Client: The target is an ESAT-6-like protein from Brevibacterium: MAVIQVDAQEIEATVTRTRESCTVLHNEAASLMSHLRSLENSWRGGAAESFQQLAGEWEVVQRQVQESIESIRDALSAAGVQYSEVEEANRKRFSR

The starting binder is: MSERERLALELVRLFRFASRFADDGGGDRAYALAIKVISVAIKFIEAIIAAGPDDPKVPDYRAALREMRRDRRRFRRLLRRVRAA

Predicted starting complex, target first:
Amino acid sequence: MAVIQVDAQEIEATVTRTRESCTVLHNEAASLMSHLRSLENSWRGGAAESFQQLAGEWEVVQRQVQESIESIRDALSAAGVQYSEVEEANRKRFSR
Amino acid sequence: MSERERLALELVRLFRFASRFADDGGGDRAYALAIKVISVAIKFIEAIIAAGPDDPKVPDYRAALREMRRDRRRFRRLLRRVRAA
């Protein structure tokens, strides 16, 4: 009984912390991509080719970030099922 | 603040969030993703330095590179351990 509650709380804390950091990383990756697109024609001098090549590399990585976050979100949803079972038992006790 | 300085600050923020994400999530996918993000951030900062080596901000950019390279080495070690287990 107590062991199950401790494990569920540890899973929930990990899911919450990971979900929060996933959201922040997703938003920062999208923001960087948006910023680079807005600067596409603003680079000047000898650096222009280098930054344009790196913006292309970032676009590939940014898409991998989005895809990997969707995969991680799916795994977090599966972990949340066990936590929901514990919450459901508590809800039944509370509502009675 | 210059466009390059603004970009450098955004790259540092991205690096820190990627490192936090890897530390929070753990496992091979999170480590691999952080390594990819940090590696692109390093390349951008190196390009910024190359474009303006006399910029008074270059010492700050080099300090950021040291932090990024340290964390990339750390995540590479963690990734190897996870894959070997």

Consultant: All structures and binding outcomes here are predictions, untested by experiment.

Client: Which direction does affinity move with serine in place of the binder's Glu10? This first-helix glutamate hydrogen-bonds to the target's Ser31, His35 and Leu32 backbone, and rests against Leu32 and His35.

Consultant: Sharply downward, in the prediction. No reliable bound arrangement emerges. Serine is probably too short to reach those partners.

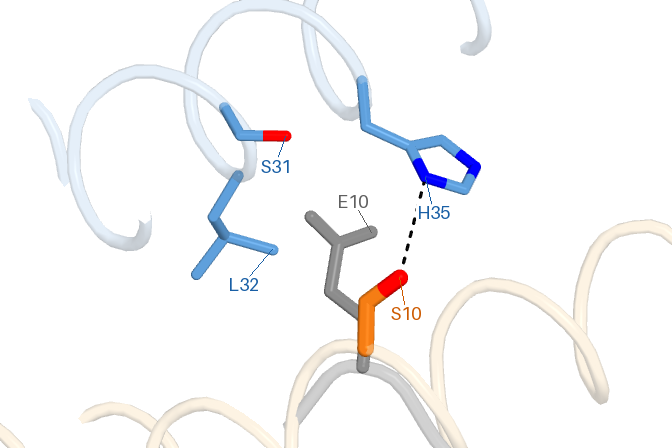
Serine (orange) in place of binder Glu10 (gray), with target Ser31, Leu32 and His35 (blue). Throughout, dashed lines are the polar contacts of just the one model drawn; the text goes by what most predictions agree on, which may be fewer bonds.

Client: What does leucine in place of Ile48 do to binding? That second-helix isoleucine sits against the target's Phe51.

Consultant: Nothing notable; predicted binding holds steady. Leucine meets target Trp43 instead, and binder Glu3 gains a hydrogen bond to target His35. It looks like an even trade, and the starting design remains the incumbent.

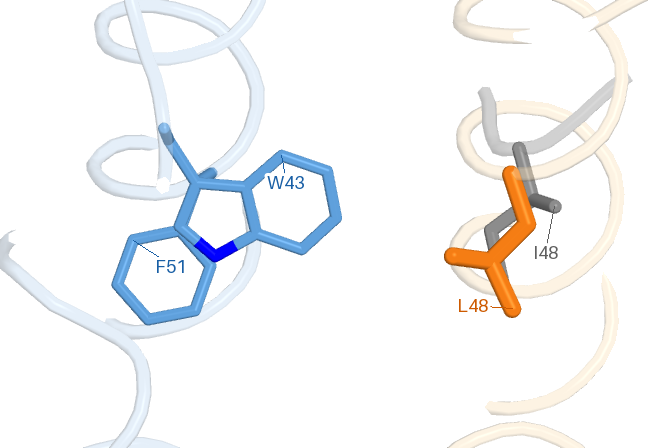
Leucine in place of binder Ile48, with target Trp43 and Phe51.

Client: Suppose the second helix has valine in place of Phe44, which nestles against the target's Leu36, Phe51 and Leu54. What happens?

Consultant: Binding is expected to weaken greatly, and the binder cannot be placed with confidence. Valine is hydrophobic but likely too small to fill this patch.

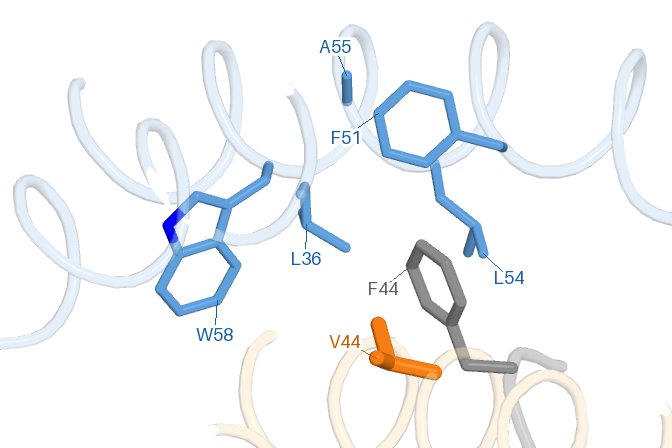
Valine in place of binder Phe44, with target Leu36, Phe51 and Leu54.

Client: Which way does affinity go with isoleucine in place of Leu7, which touches the target's Leu36 and Trp43 from the first helix?

Consultant: Downward, as modelled, with no dependable pose. Isoleucine branches closer to the backbone, which may fit poorly here.

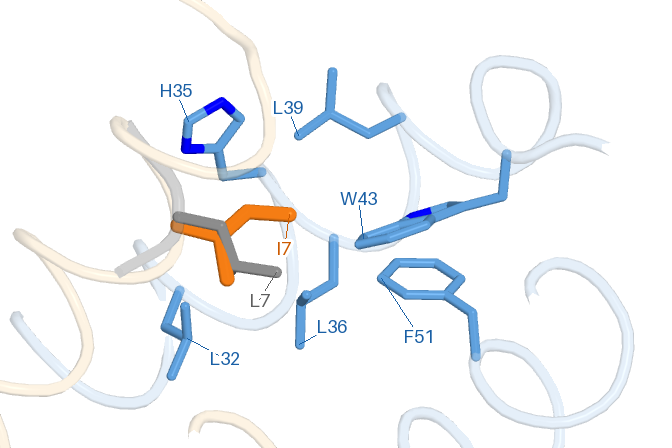
Isoleucine in place of binder Leu7, with target Leu36, Leu39 and Trp43.

Client: What does isoleucine in place of Leu14 do? Farther along that helix, this leucine lies against the target's Glu28 and Trp58.

Consultant: It strengthens predicted binding, giving a new incumbent. Ile14 keeps both partners and adds target Leu32, though binder Leu33 loses target Ser68. The different branching may suit this hydrophobic surface.

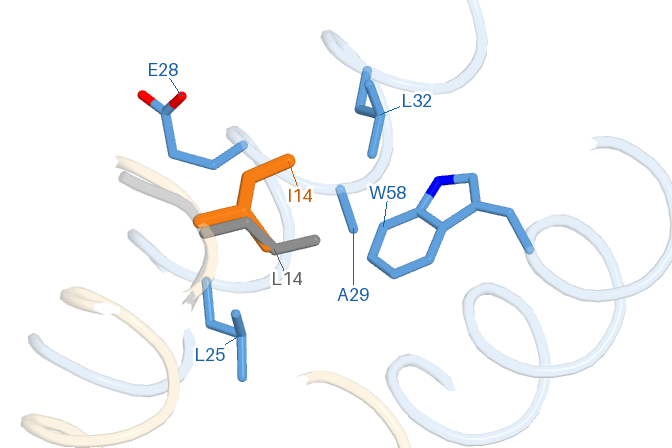
Isoleucine in place of binder Leu14, with target Glu28, Leu32 and Trp58.

Client: Suppose that design gets threonine in place of Glu10, which touches and hydrogen-bonds to target His35 and Leu32, the latter through its backbone.

Consultant: Computed binding falls steeply, leaving no trustworthy pose. Like serine, threonine offers a hydroxyl but presumably lacks the reach.

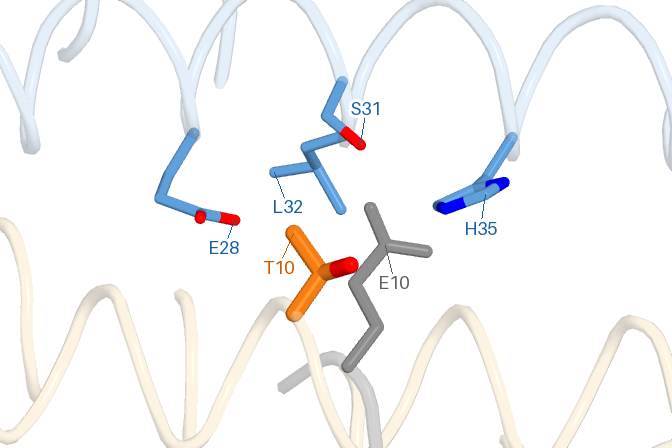
Threonine in place of binder Glu10, with target Ser31, Leu32 and His35.

Client: Where does affinity move with two second-helix swaps, glycine in place of Arg29 and glutamate in place of Phe44? The arginine hydrogen-bonds to target Ser71; the phenylalanine covers target Leu36, Phe51 and Leu54.

Consultant: Far downward, by prediction, and the bound arrangement is uncertain. A charge in that oily patch could be costly, and glycine can loosen a helix, but this round cannot separate them.

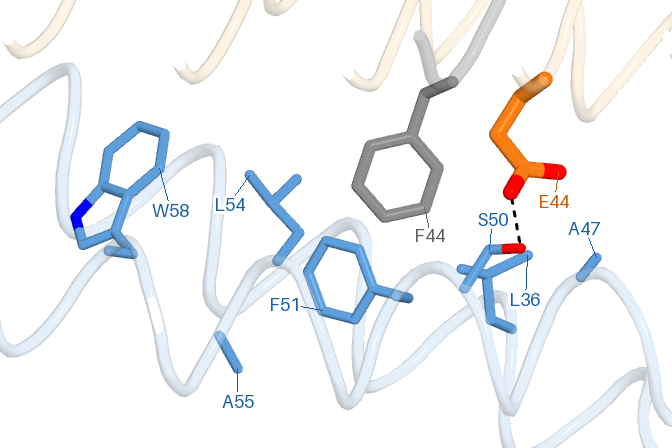
Glutamate in place of binder Phe44, with target Leu36, Phe51 and Leu54.

Client: What does isoleucine in place of Arg29, the partner of target Ser71, do on its own?

Consultant: It weakens modelled binding greatly. Isoleucine touches target Ile72, but the hydrogen bond is gone. The position may prefer a polar residue, though the contacts hardly explain so large a drop.

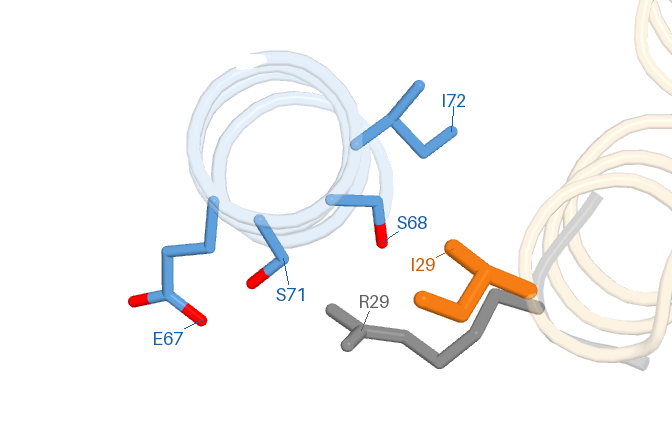
Isoleucine in place of binder Arg29, with target Ser71 and Ile72.

Client: Suppose the binder has phenylalanine in place of Glu3 and methionine in place of Leu33. Glu3, on the first helix, meets target Leu39; Leu33, on the second, meets target Gln64 and Val65.

Consultant: Much weaker binding is expected. With no credible pose, the cause is unclear, and neither swap can be blamed alone.

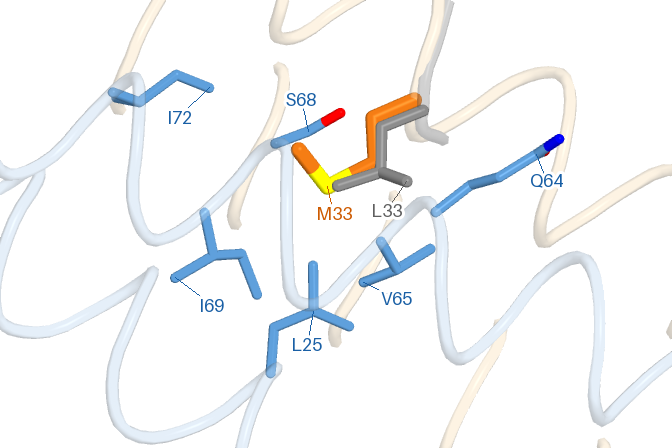
Methionine in place of binder Leu33, with target Gln64, Val65 and Ser68.

Client: Which direction does affinity take with arginine in place of Leu7, now resting on target Leu36?

Consultant: Steeply downward in the prediction, without a settled pose. A long, charged side chain probably sits badly against that hydrophobic neighbor.

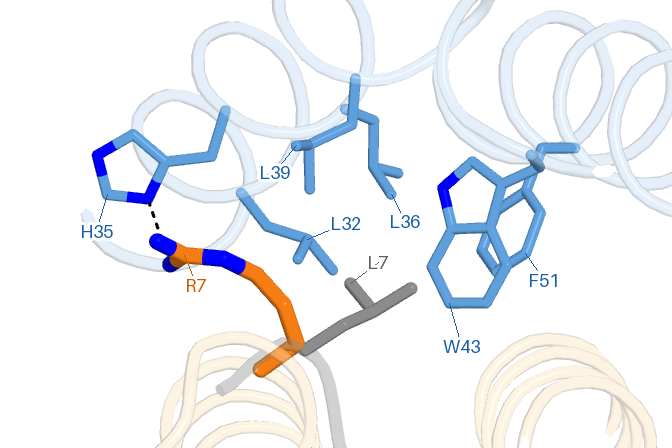
Arginine in place of binder Leu7, with target Leu36, Leu39 and Trp43.

Client: What does glutamate in place of Ala51 do? This second-helix alanine only grazes the target's Trp43 and Ala47.

Consultant: It weakens predicted binding. Glutamate presses against target Trp43, Ala47 and Phe51, while binder Glu10 loses its hydrogen bond to the backbone of target Leu32. The added contact probably fails to repay putting a charge among nonpolar groups.

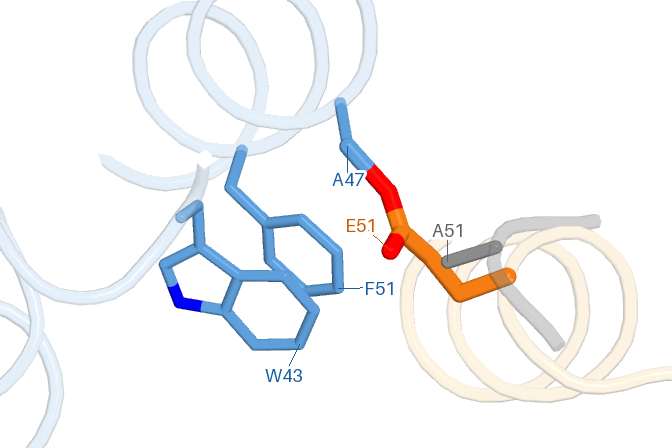
Glutamate in place of binder Ala51, with target Trp43, Ala47 and Phe51.

Client: Suppose there is valine in place of Gly25, which just brushes target Thr18 from the far end of the first helix.

Consultant: Binding is expected to improve, and this becomes the incumbent, carrying Ile14 along. Val25 reaches target Ile72; binder Ile14 adds target Ala29, and binder Lys36 adds target Val61. Valine plausibly covers hydrophobic surface that glycine leaves bare.

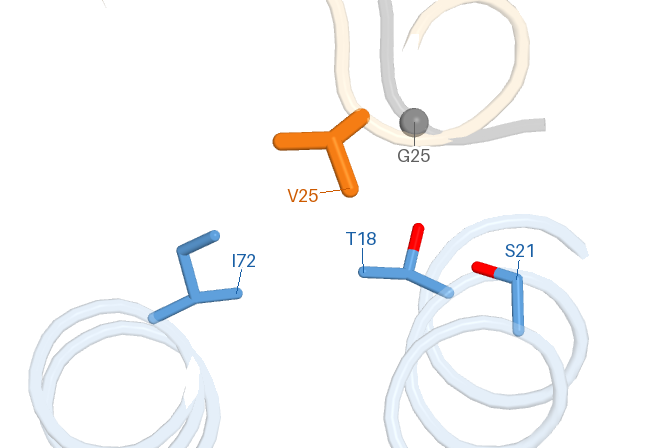
Valine in place of binder Gly25, with target Thr18, Ser21 and Ile72.

Client: Where does affinity go with serine in place of Ile14, now surrounded by target Glu28, Ala29, Leu32 and Trp58?

Consultant: Far downward, as computed. Serine hydrogen-bonds to target Glu28 and keeps Trp58 but loses Ala29 and Leu32, while contacts elsewhere shift. The polar bond seems a poor substitute for hydrophobic bulk.

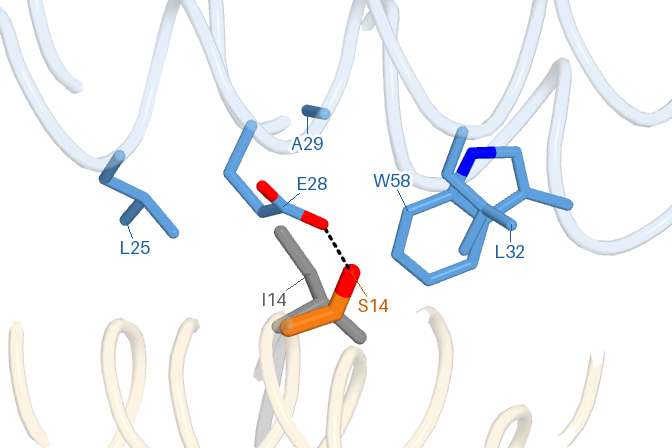
Serine in place of binder Ile14, with target Glu28, Ala29, Leu32 and Trp58.

Client: What do leucine in place of Ile14 and alanine in place of Phe17 do together? Ile14 has those same neighbors, and Phe17, a turn along, leans on target Val24 and Glu28.

Consultant: They strengthen predicted binding, and both join Val25 in the incumbent. Leu14 gives up only target Leu32, while Ala17 keeps target Val24 and Glu28 and adds Leu25. Binder Arg13 and Arg20 settle against target Glu28 and Ser21 respectively, though binder Leu7 leaves target Leu36. Removing the ring may let the helices sit closer, but neither swap is isolated here.

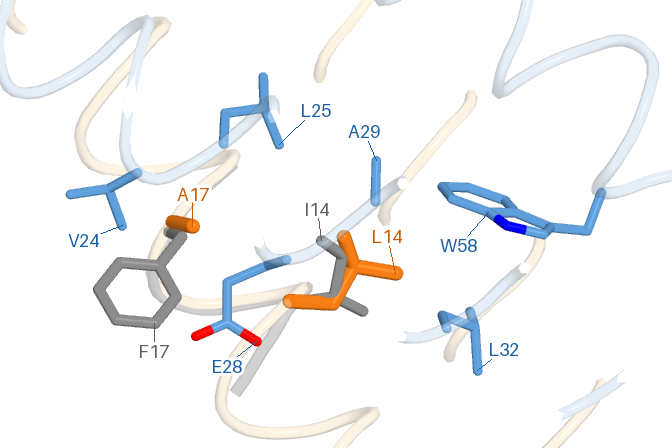
Leucine in place of binder Ile14 and alanine in place of Phe17, with target Val24, Leu25, Glu28 and Trp58.

Client: Suppose this design has arginine in place of Phe44, still against target Leu36, Phe51 and Leu54.

Consultant: Binding is expected to weaken. Of those partners, arginine keeps only Leu54. Binder Glu10 also loses its hydrogen bond to target Ser31 and its contact with Leu32, and binder Lys43 slips off target Leu54. Charge appears unsuited to this patch.

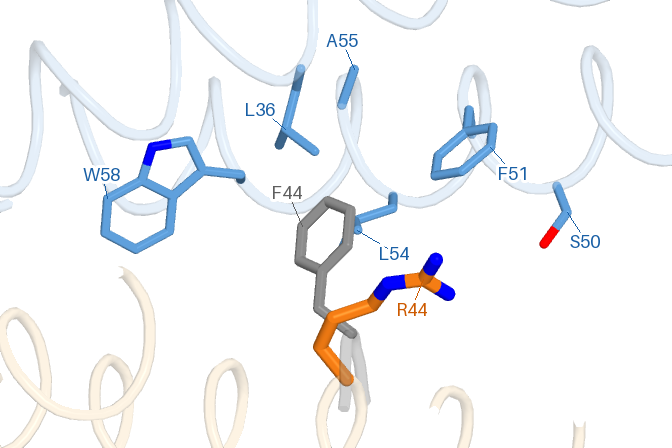
Arginine in place of binder Phe44, with target Leu36, Phe51 and Leu54.

Client: Which way does affinity move with aspartate in place of Glu3 and leucine in place of Phe44? Glu3 now only skims target His35 and Leu39, while Phe44 fills its usual patch.

Consultant: Nowhere much; predicted affinity stays put, as does the incumbent. Asp3 has no lasting contact, and Leu44 retains target Leu36, Phe51 and Leu54. This suggests that a sizeable hydrophobic side chain can serve without a ring.

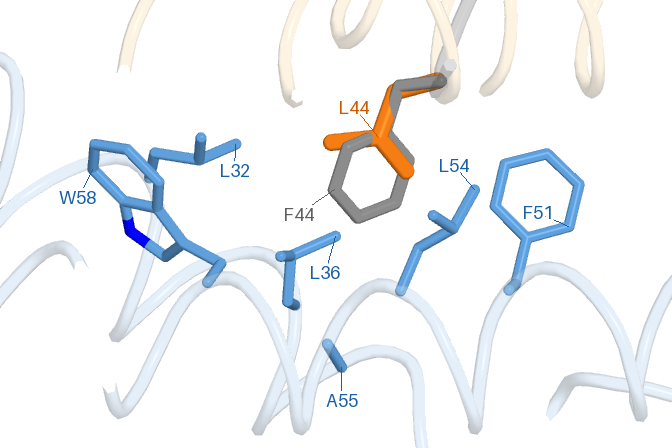
Leucine in place of binder Phe44, with target Leu36, Phe51 and Leu54.

Client: What do arginine in place of Glu10 and arginine in place of Lys43 do? Glu10 hydrogen-bonds to target Ser31 and His35 and touches Leu32. On the second helix, Lys43 lies on target Leu54 and forms a salt bridge with Glu57.

Consultant: Modelled binding holds steady, so neither swap is kept. Arg10 touches the same target residues and still hydrogen-bonds to His35, while Arg43 preserves lysine's contacts. Length may matter more than charge at position 10, although the paired swaps could offset each other.

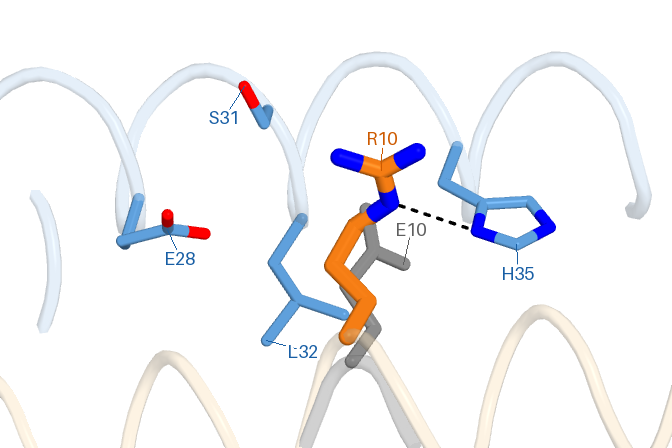
Arginine in place of binder Glu10, with target Ser31, Leu32 and His35.

Client: Suppose there is asparagine in place of Arg29, which has no persistent target contact in the incumbent.

Consultant: Little change in binding is predicted, and the incumbent stands. Asparagine finds no steady partner either, though binder Arg6 gains contact with target His35. A polar replacement seems tolerable once this position is disengaged.

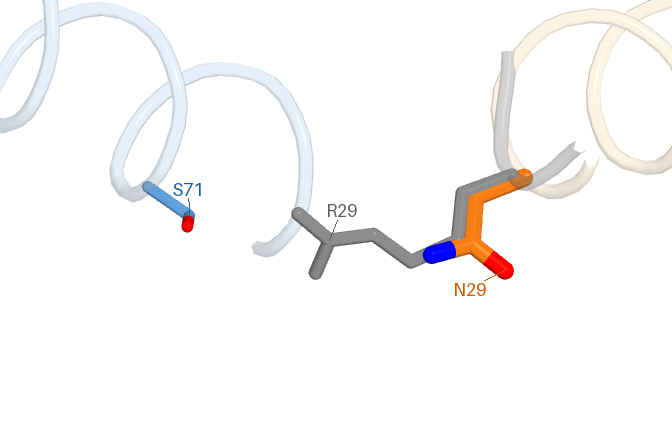
Asparagine in place of binder Arg29, with target Ser71.

Client: Which design ranks highest overall?

Consultant: The one with alanine in place of Phe17 and valine in place of Gly25, with position 14 back at leucine. Its interface is confidently modelled, and its predicted binding is far better than the start's: MSERERLALELVRLFRAASRFADDVGGDRAYALAIKVISVAIKFIEAIIAAGPDDPKVPDYRAALREMRRDRRRFRRLLRRVRAA

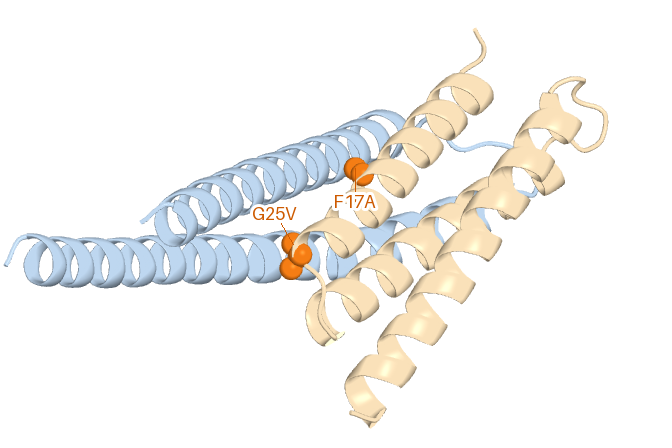
The final complex, with the target pale blue, the binder pale orange and side chains that differ from the start as orange spheres.

Client: What does this target want from a binder?

Consultant: The predictions favor two helices presenting a hydrophobic face. Binder position 44 suits phenylalanine, or apparently leucine, against target Leu36, Phe51 and Leu54. Position 14 suits leucine or isoleucine beside target Trp58, and position 7 does best with leucine. Binder Phe21 and Val25 cover target Ile72, and a small Ala17 works alongside Leu14.

Polar contacts border that face. Position 10 favors a long side chain that can hydrogen-bond to target His35, while binder Arg13, Asp24 and Lys43 form salt bridges with target Glu28, Arg17 and Glu57 respectively.

The predictions argue against short side chains at binder position 10, serine at 14, valine at 44, isoleucine at 7 or 29, and charges pressed against hydrophobic surface at 7, 44 or 51.